The target was small ribosomal subunit protein uS4: MTLSKMRRTARILLTLPENHPRRLLEGSAIMRRCHEYGFLDDEKDKLDYVLSLTVPDILERRLQTIVFRAGLAKSIHHARVLIQQRHIAVAKQIVTIPSFIVRVSSERHIAFADASPFGNGRPGRVKRVRRNATKKKTDGGDDE

The starting antibody Fv (heavy chain H:, light chain L:, each numbered sequentially; target residues take no prefix): VH: EVTLKESGPALVKPTQTLTLTCTFSGFPFSKPGEEIGWIRQPPGKALEWLANIWSNGRKNYNPSLKNRLTISKDTSKNQVVLTMTNMDPVDTATYYCARWDLPNGAVWGQGTMVTVSS VL: DIQMTQSPSSLSASVGDRVTITCLASEDIDGFLAWYQQKPGKAPKLLIYAADKLQSGVPSRFSGSGSGTDYTLTISSLQPEDFATYYCQQYFTDVDTFGGGTKVEIK

The predicted pose of the binder on its target:
């Protein structure tokens, strides 16, 4: 469901009485979706808030934006590169689409992919890379 | 510097409601993946998670305690508040708040001891 | 919710010993596991996140390993400042779960 479709549906539902069955059912579904994807903070629980959503509100939920704001990347451009090069996983699934919309519940599971040089590696490679990556992280080169 | 500080009463009588405030600084609590949560530890016992709240206002509660817990935030005051109803002596513990940062795990407050007795 | 079984519940070791602590999850947690150190009277301190990633500022003698349901914290050469209680925590689900703790005492 696109931003335009959400706004249009919200406008239609807001013309109905507050206790109208359609407004209650469909309005709750829109609000649940907006909260699930983080387009609206959970305390913003009125259907009216959907009408004030903007394109930037949607764009803030892109994987590239989340990766940058979480500190895994130094810029949005860097985040796009990392994602496209298969360095980023969401819940252990590699995601290569920078515009992927991240659910709030998935945010704690964004990390470097296990196969990535940044993610500390593959089984055989892990023994060598683990020692070097631990030394690098201890020296603070990547994160300091 | 990210800091969190717990405040609230040191002594609560059985059946009363406990209100704890976590005052935080060094971050605006608006970052995706940021969570502030409450964890308690009875004297000499293990850590027990109570509740957390995301920067977007989503809340989760320990299922065994969910009937007694309410968590909320006021980002204009840099505060997260936990309310726990119907306190019992078994709820005597040190209560911590902690912030989770997406790639790096948690930063904890110093904790506040709450004793429940008559 | 996911149960975390931590073992041993306590151990005694000498300075220089290699110490191993294990954490068993009741379900696959995909490596979303953290290790904490807690000294008496202090809040827990994060050591390891994502099962095997060392937190900045933590000595390299600490390491984590494991996958699926089985996870291990290793201290390669125990130091006097390492006596503490250690906890694992899964953060795979929205309901966080801690292990019961392992108290490490220095002989």
């Amino acid at each position: 469901m696109t931003l335009s479709k959400m706004r249009r549906t919200a406008r239609i539902l807001l013309t109905l009485p507050e206790n109208h069955p359609r407004r209650l059912l469909e309005g709750s579904a829109i609000m649940r979706r907006c909260h699930e994807y983080g387009f609206l903070d959970d305390e913003k629980d009125k259907l009216d808030y959907v009408l004030s959503l903007t394109v930037p509100d949607i764009l803030e939920r892109r994987l590239q934006t989340i990766v940058f704001r979480a500190g895994l990347a130094k810029s949005i451009h860097h985040a796009r590169v990392l994602i496209q090069q298969r360095h980023i996983a969401v819940a252990k699934q590699i995601v290569t689409i920078p515009s992927f919309i991240v659910r709030v519940s998935s945010e704690r599971h964004i990390a470097f992919a296990d196969a990535s040089p940044f993610g500390n590696g593959r089984p055989g490679r892990v023994k060598r890379v683990r020692r070097n990556a631990t030394k690098k992280k201890t020296d603070g080169g990547d994160d300091e | 510097e990210v800091t969190l500080k717990e405040s609230g009463p040191a002594l609560v009588k059985p059946t009363q409601t406990l209100t704890l405030t976590c005052t935080f600084s060094g971050f605006p609590f608006s970052k995706p993946g940021e969570e502030i949560g409450w964890i308690r530890q009875p004297p000499g016992k293990a850590l027990e998670w109570l509740a957390n709240i995301w920067s977007n206002g989503r809340k989760n509660y320990n299922p065994s305690l969910k009937n007694r817990l309410t968590i909320s935030k006021d980002t204009s005051k840099n505060q997260v508040v936990l309310t726990m109803t119907n306190m019992d002596p078994v709820d005597t513990a040190t209560y911590y708040c902690a912030r989770w940062d997406l790639p790096n795990g948690a930063v904890w407050g110093q904790g506040t001891m709450v004793t429940v007795s008559s | 919710d996911i149960q975390m079984t931590q073992s041993p519940s306590s151990l005694s070791a000498s300075v220089g010993d290699r110490v191993t602590i294990t954490c068993l999850a009741s379900e696959d947690i995909d490596g979303f596991l953290a290790w904490y150190q807690q000294k008496p009277g202090k809040a827990p301190k994060l050591l390891i996140y994502a099962a095997d990633k060392l937190q900045s500022g933590v000595p390299s003698r600490f390491s984590g390993s494991g996958s699926g349901t089985d996870y291990t914290l290793t201290i390669s050469s125990l130091q006097p400042e390492d006596f503490a209680t250690y906890y694992c925590q899964q953060y795979f689900t929205d309901v966080d779960t801690f292990g019961g703790g392992t108290k490490v005492e220095i002989k």

All structures and binding outcomes here were computed predictions, and none was measured.

Step 1 combined H:N52->V with L:D96->S and was predicted to bind worse than the starting design, which remained the reference. L:D96 in CDR-L3 had formed a salt bridge with R108, which H:N52 in CDR-H2 only grazed. The variant could not be placed reliably. Losing the bridge was a plausible cause, but the two replacements were not separated.

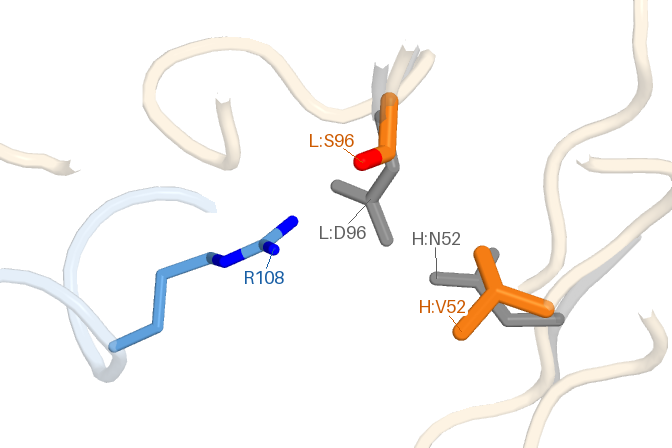
L:D96->S and H:N52->V near R108, with old side chains in gray, new ones in orange and target residues in blue. Throughout, dashed lines are the polar contacts of just the one model drawn; the text counts only contacts that most of the models share.

Step 2, H:G33->I, was predicted to be harmful. This CDR-H1 glycine had hydrogen-bonded to E107 through its backbone. No dependable binding geometry emerged with isoleucine, whose branched side chain may have prevented so close an approach.

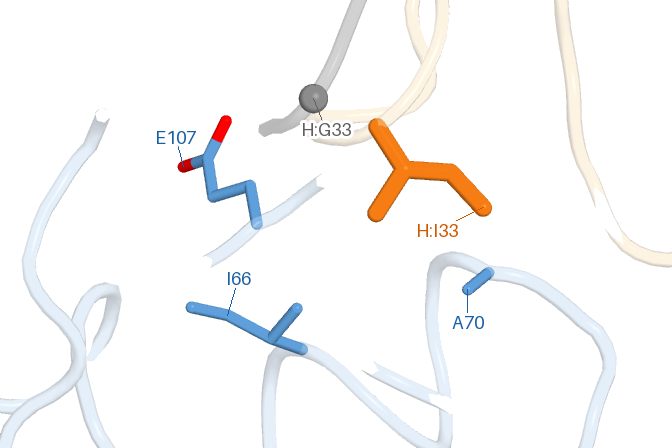
H:G33->I with target residues I66, A70 and E107.

In step 3, H:P32->W and L:L54->H together were predicted to bind worse. H:P32 in CDR-H1 had rested against I66 and R69, while L:L54 in CDR-L2 had no consistent contact. The new arrangement was uncertain. Crowding by tryptophan seemed the likelier problem, though neither replacement was tested alone.

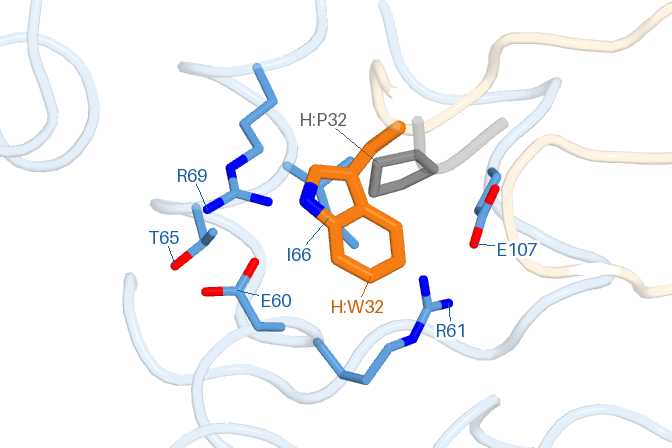
H:P32->W among target residues including I66, R69 and E107.

Step 4 tried L:F32->D, and predicted binding was worse. The CDR-L1 phenylalanine had lain against A91, K92 and H109. Aspartate gave no trustworthy placement, perhaps because a small, charged group is costly to bury where a nonpolar ring sat.

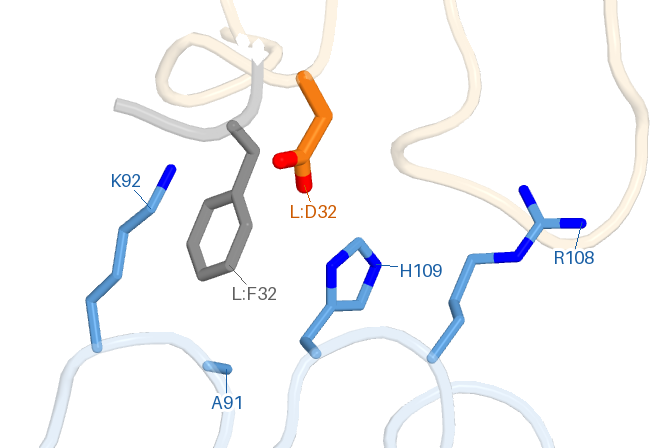
L:F32->D with target residues A91, K92, R108 and H109.

H:G33->D, in step 5, was predicted to be harmful. The complex was too uncertain to show whether the backbone bond to E107 survived. Repulsion from that glutamate was possible, but uncharged isoleucine had also fared badly, so limited room or a need for glycine's flexibility better fitted both results.

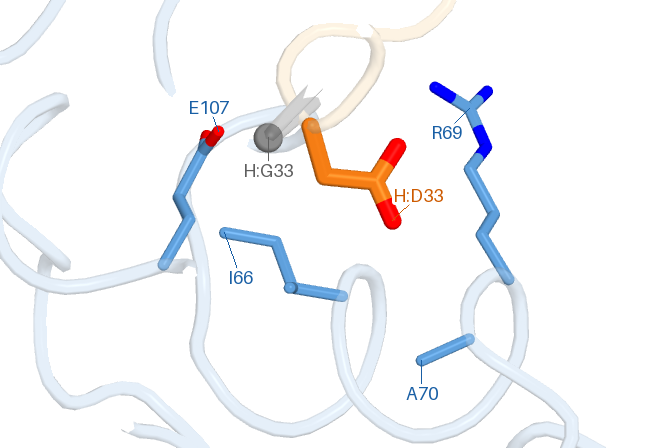
H:G33->D with target residues I66, R69, A70 and E107.

Step 6 introduced L:G31->W and was predicted to bind worse. The CDR-L1 glycine had only brushed K92, and the variant had no well-defined position on the target. With so little contact to lose, added bulk or a distorted loop was the likelier explanation.

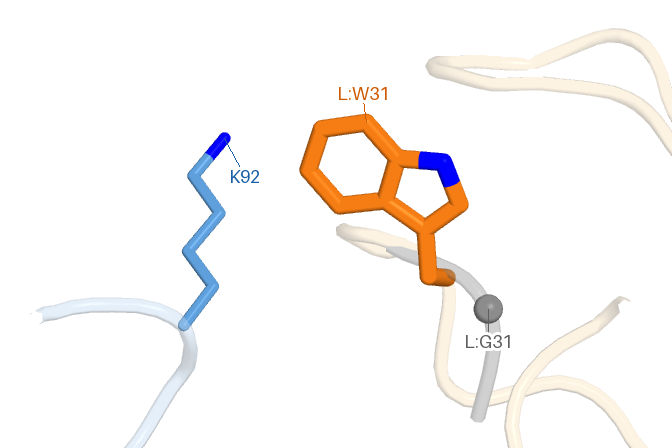
L:G31->W beside target residue K92.

Step 7, H:N52->D, was predicted to bind better and became the reference. Asparagine had grazed R108, whereas aspartate made no persistent target contact. The binder shifted, however, and H:W54 gained packing against S105. Extra negative charge near R108 may have helped, although no direct bridge from the aspartate appeared in this model.

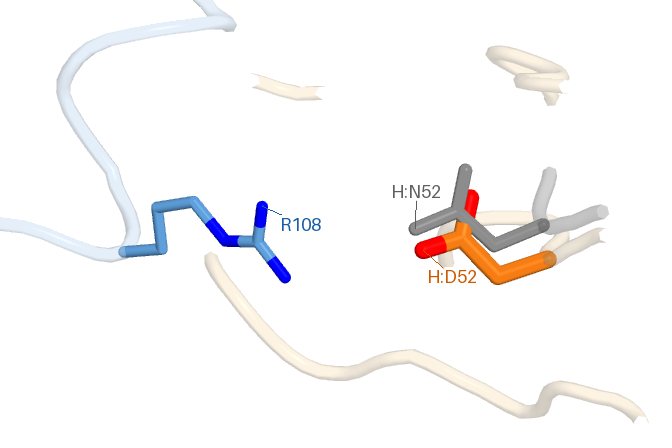
H:N52->D near target residue R108.

With L:D96->E in step 8, the design was predicted to bind far worse. Aspartate had paired with R108, and the glutamate variant could not be positioned with confidence. Since the charge was preserved and the side chain grew by just one methylene, the salt bridge probably depended on precise reach.

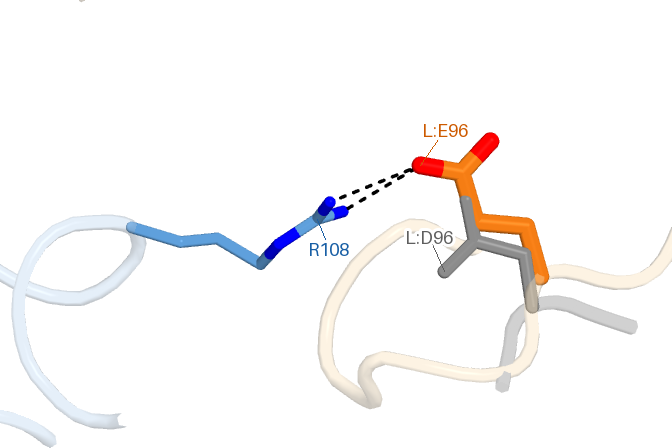
L:D96->E beside target residue R108.

Step 9 made the replacement L:D96->Y, which was predicted to be very harmful. It removed the charge that had paired with R108 and left no reliable complex. Together with the serine and glutamate variants, this suggested that the site needed a side chain both short and acidic.

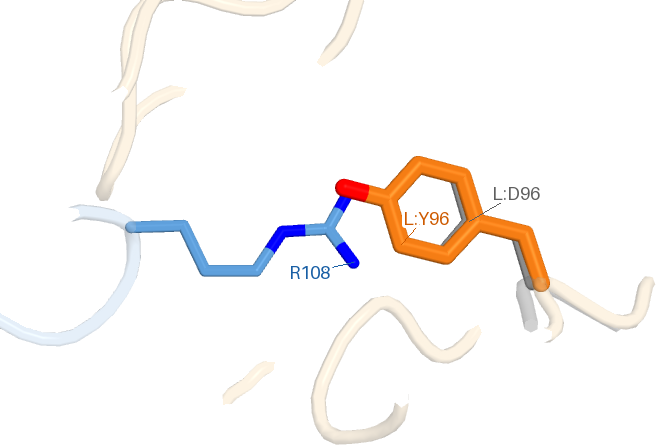
L:D96->Y near R108, with the variant overlaid on the earlier design's pose.

Step 10 paired H:G33->Y with H:R58->Y, and predicted binding was far worse. H:G33 had bonded to E107, while H:R58 in CDR-H2 had bonded to the backbone of target H35, bridged to D42 and leaned on V104. The variant's placement was unresolved. Either tyrosine could have been responsible, by crowding the glycine site or removing the arginine's charge.

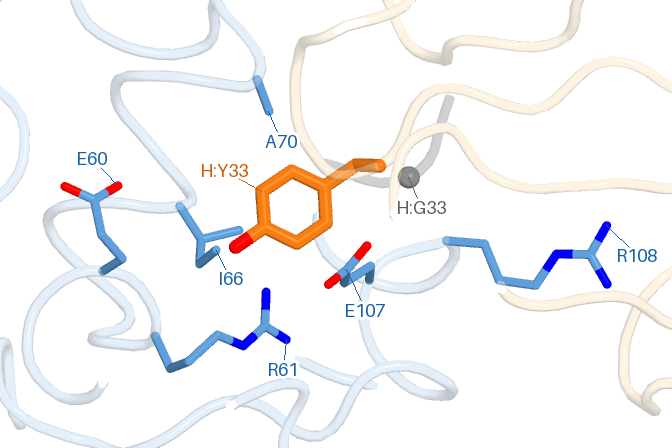
H:G33->Y overlaid on the earlier design's pose, with target residues including I66, A70, E107 and R108.

In step 11, H:P103->L was predicted to bind far better, and it joined H:D52 in the reference. Both proline and leucine at this CDR-H3 position packed against target L72, so the contacts did not explain the size of the gain. Leucine may have fitted that hydrophobic neighbour more closely, or freed the loop from proline's constraint.

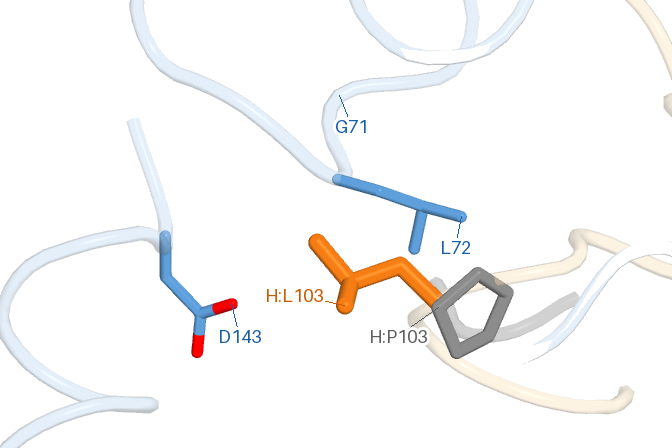
H:P103->L with target residues G71, L72 and D143.

Step 12, L:F32->V, was predicted to be very harmful. Phenylalanine had covered A91, K92 and H109, but valine scarcely reached H109. The backbone hydrogen bond of L:Y91 moved from H109 to R108, and H:N56 gained packing with V104 and E107. These adjustments apparently did not make up for the ring's lost surface.

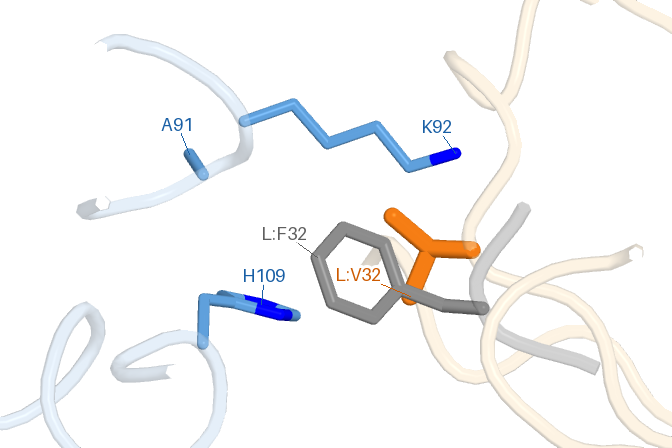
L:F32->V with target residues A91, K92 and H109.

L:Y91->Q in step 13 was predicted to be harmless, with no clear gain, and was not carried forward. This CDR-L3 position kept its backbone bond to H109 and added one to R108, while H:L103 lost its packing against target L72. Bonding through the main chain may have allowed another polar side chain to serve.

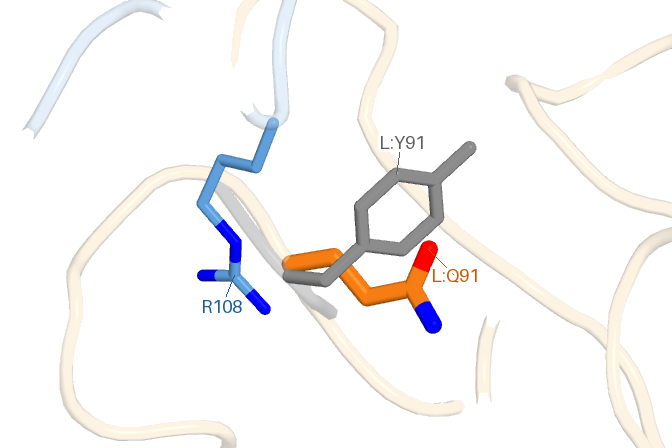
L:Y91->Q beside target residue R108.

Step 14 combined L:D30->K with L:F32->V and was predicted to bind better, so both entered the reference. In CDR-L1, L:D30 had packed against K92, whereas lysine only skimmed A91 and K92. Valine retained the ring's contacts with A91 and H109, but not K92. Elsewhere, H:D52 gained a salt bridge with R108, L:A50 gained a backbone bond to K92, and H:L102 met A70 as H:P32 left it. Because valine alone had been very harmful in the predictions, lysine made the difference in that background, possibly by loosening the loop's hold on K92 and letting the interface resettle. It was never tested alongside phenylalanine.

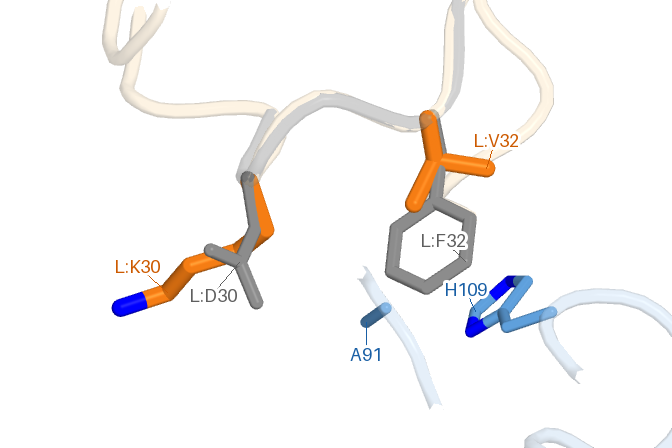
L:F32->V and L:D30->K near A91 and H109, with the old binder overlaid on the new pose.

Step 15 tested L:Y91->F, which was predicted to bind far worse. The backbone bonds to R108 and H109 remained, the ring gained packing against R108, and H:P32 regained A70, so the contacts did not account for the drop. Only a hydroxyl was removed. Glutamine's tolerance, albeit in an earlier reference, hinted that a polar tip mattered.

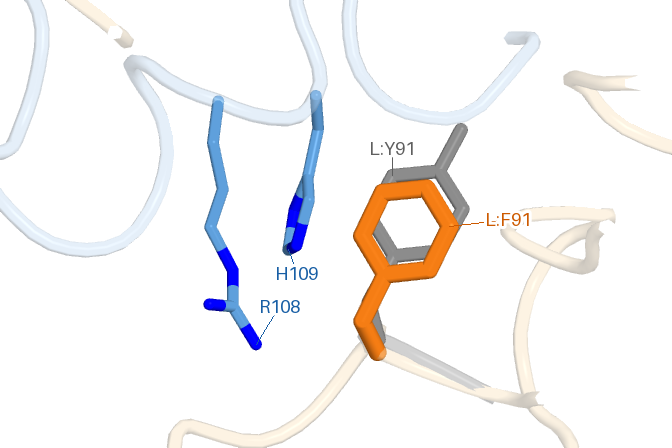
L:Y91->F with target residues R108 and H109.

For step 16, L:A50->G, the prediction was worse binding. This CDR-L2 position kept its backbone bond to K92, but nearby L:K53 lost its packing against F112. The alanine methyl may have steadied the loop in a way that flexible glycine could not.

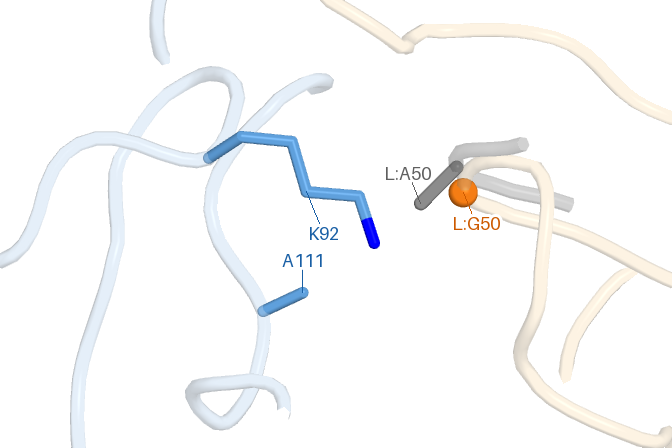
L:A50->G with target residues K92 and A111.

Step 17, H:R58->H, was predicted to be harmful. Histidine still lay against V104, but the salt bridge with D42 became a hydrogen bond, and the bond to the backbone of target H35 disappeared. The shorter, mostly neutral side chain probably lacked the reach and charge to engage both partners.

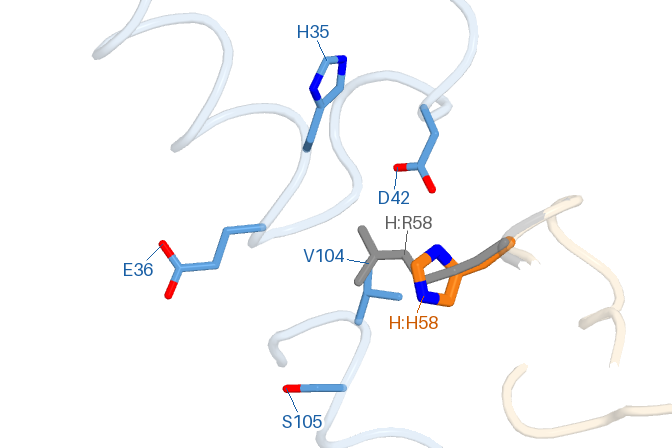
H:R58->H with target residues H35, E36, D42, V104 and S105.

The best design overall came from step 14 and carried H:N52->D, H:P103->L, L:D30->K and L:F32->V. It was predicted to bind far better than the start, with a confidently modelled interface.

Its sequence was: VH: EVTLKESGPALVKPTQTLTLTCTFSGFPFSKPGEEIGWIRQPPGKALEWLADIWSNGRKNYNPSLKNRLTISKDTSKNQVVLTMTNMDPVDTATYYCARWDLLNGAVWGQGTMVTVSS VL: DIQMTQSPSSLSASVGDRVTITCLASEDIKGVLAWYQQKPGKAPKLLIYAADKLQSGVPSRFSGSGSGTDYTLTISSLQPEDFATYYCQQYFTDVDTFGGGTKVEIK

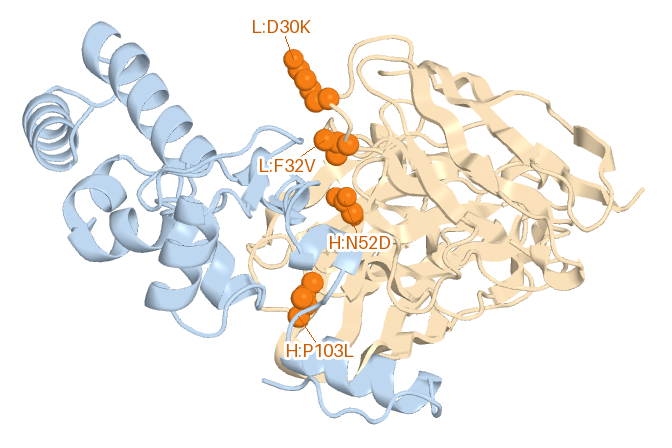
The whole final complex, with the target in pale blue, the binder in pale orange and side chains that differ from the start as orange spheres.

The predictions favored a binder built around target E107, R108 and H109. Acidic side chains at H:E35, H:D52 and L:D96 surrounded R108, with aspartate specifically preferred at L:96. Backbone hydrogen bonds from H:G33 and from L:Y91 through L:T93 held the same stretch, and a polar side chain appeared preferable at L:91.

Around that centre, the favored design placed nonpolar groups on the target: H:L103 on L72, H:L102 on A70 and I110, H:P32 on I66, and H:W54 on V104. The long, positive H:R58 reached H35 and D42, while L:D52 and L:K53 paired with K92 and D114, respectively. At A91 and H109, the predictions favored a hydrophobic L:32, with valine succeeding only alongside L:K30. They argued against replacing the glycine at H:33, adding bulk at L:31 and possibly H:32, putting an acid at L:32, trimming L:A50 to glycine, and assuming that small changes such as L:D96->E or L:Y91->F would be harmless.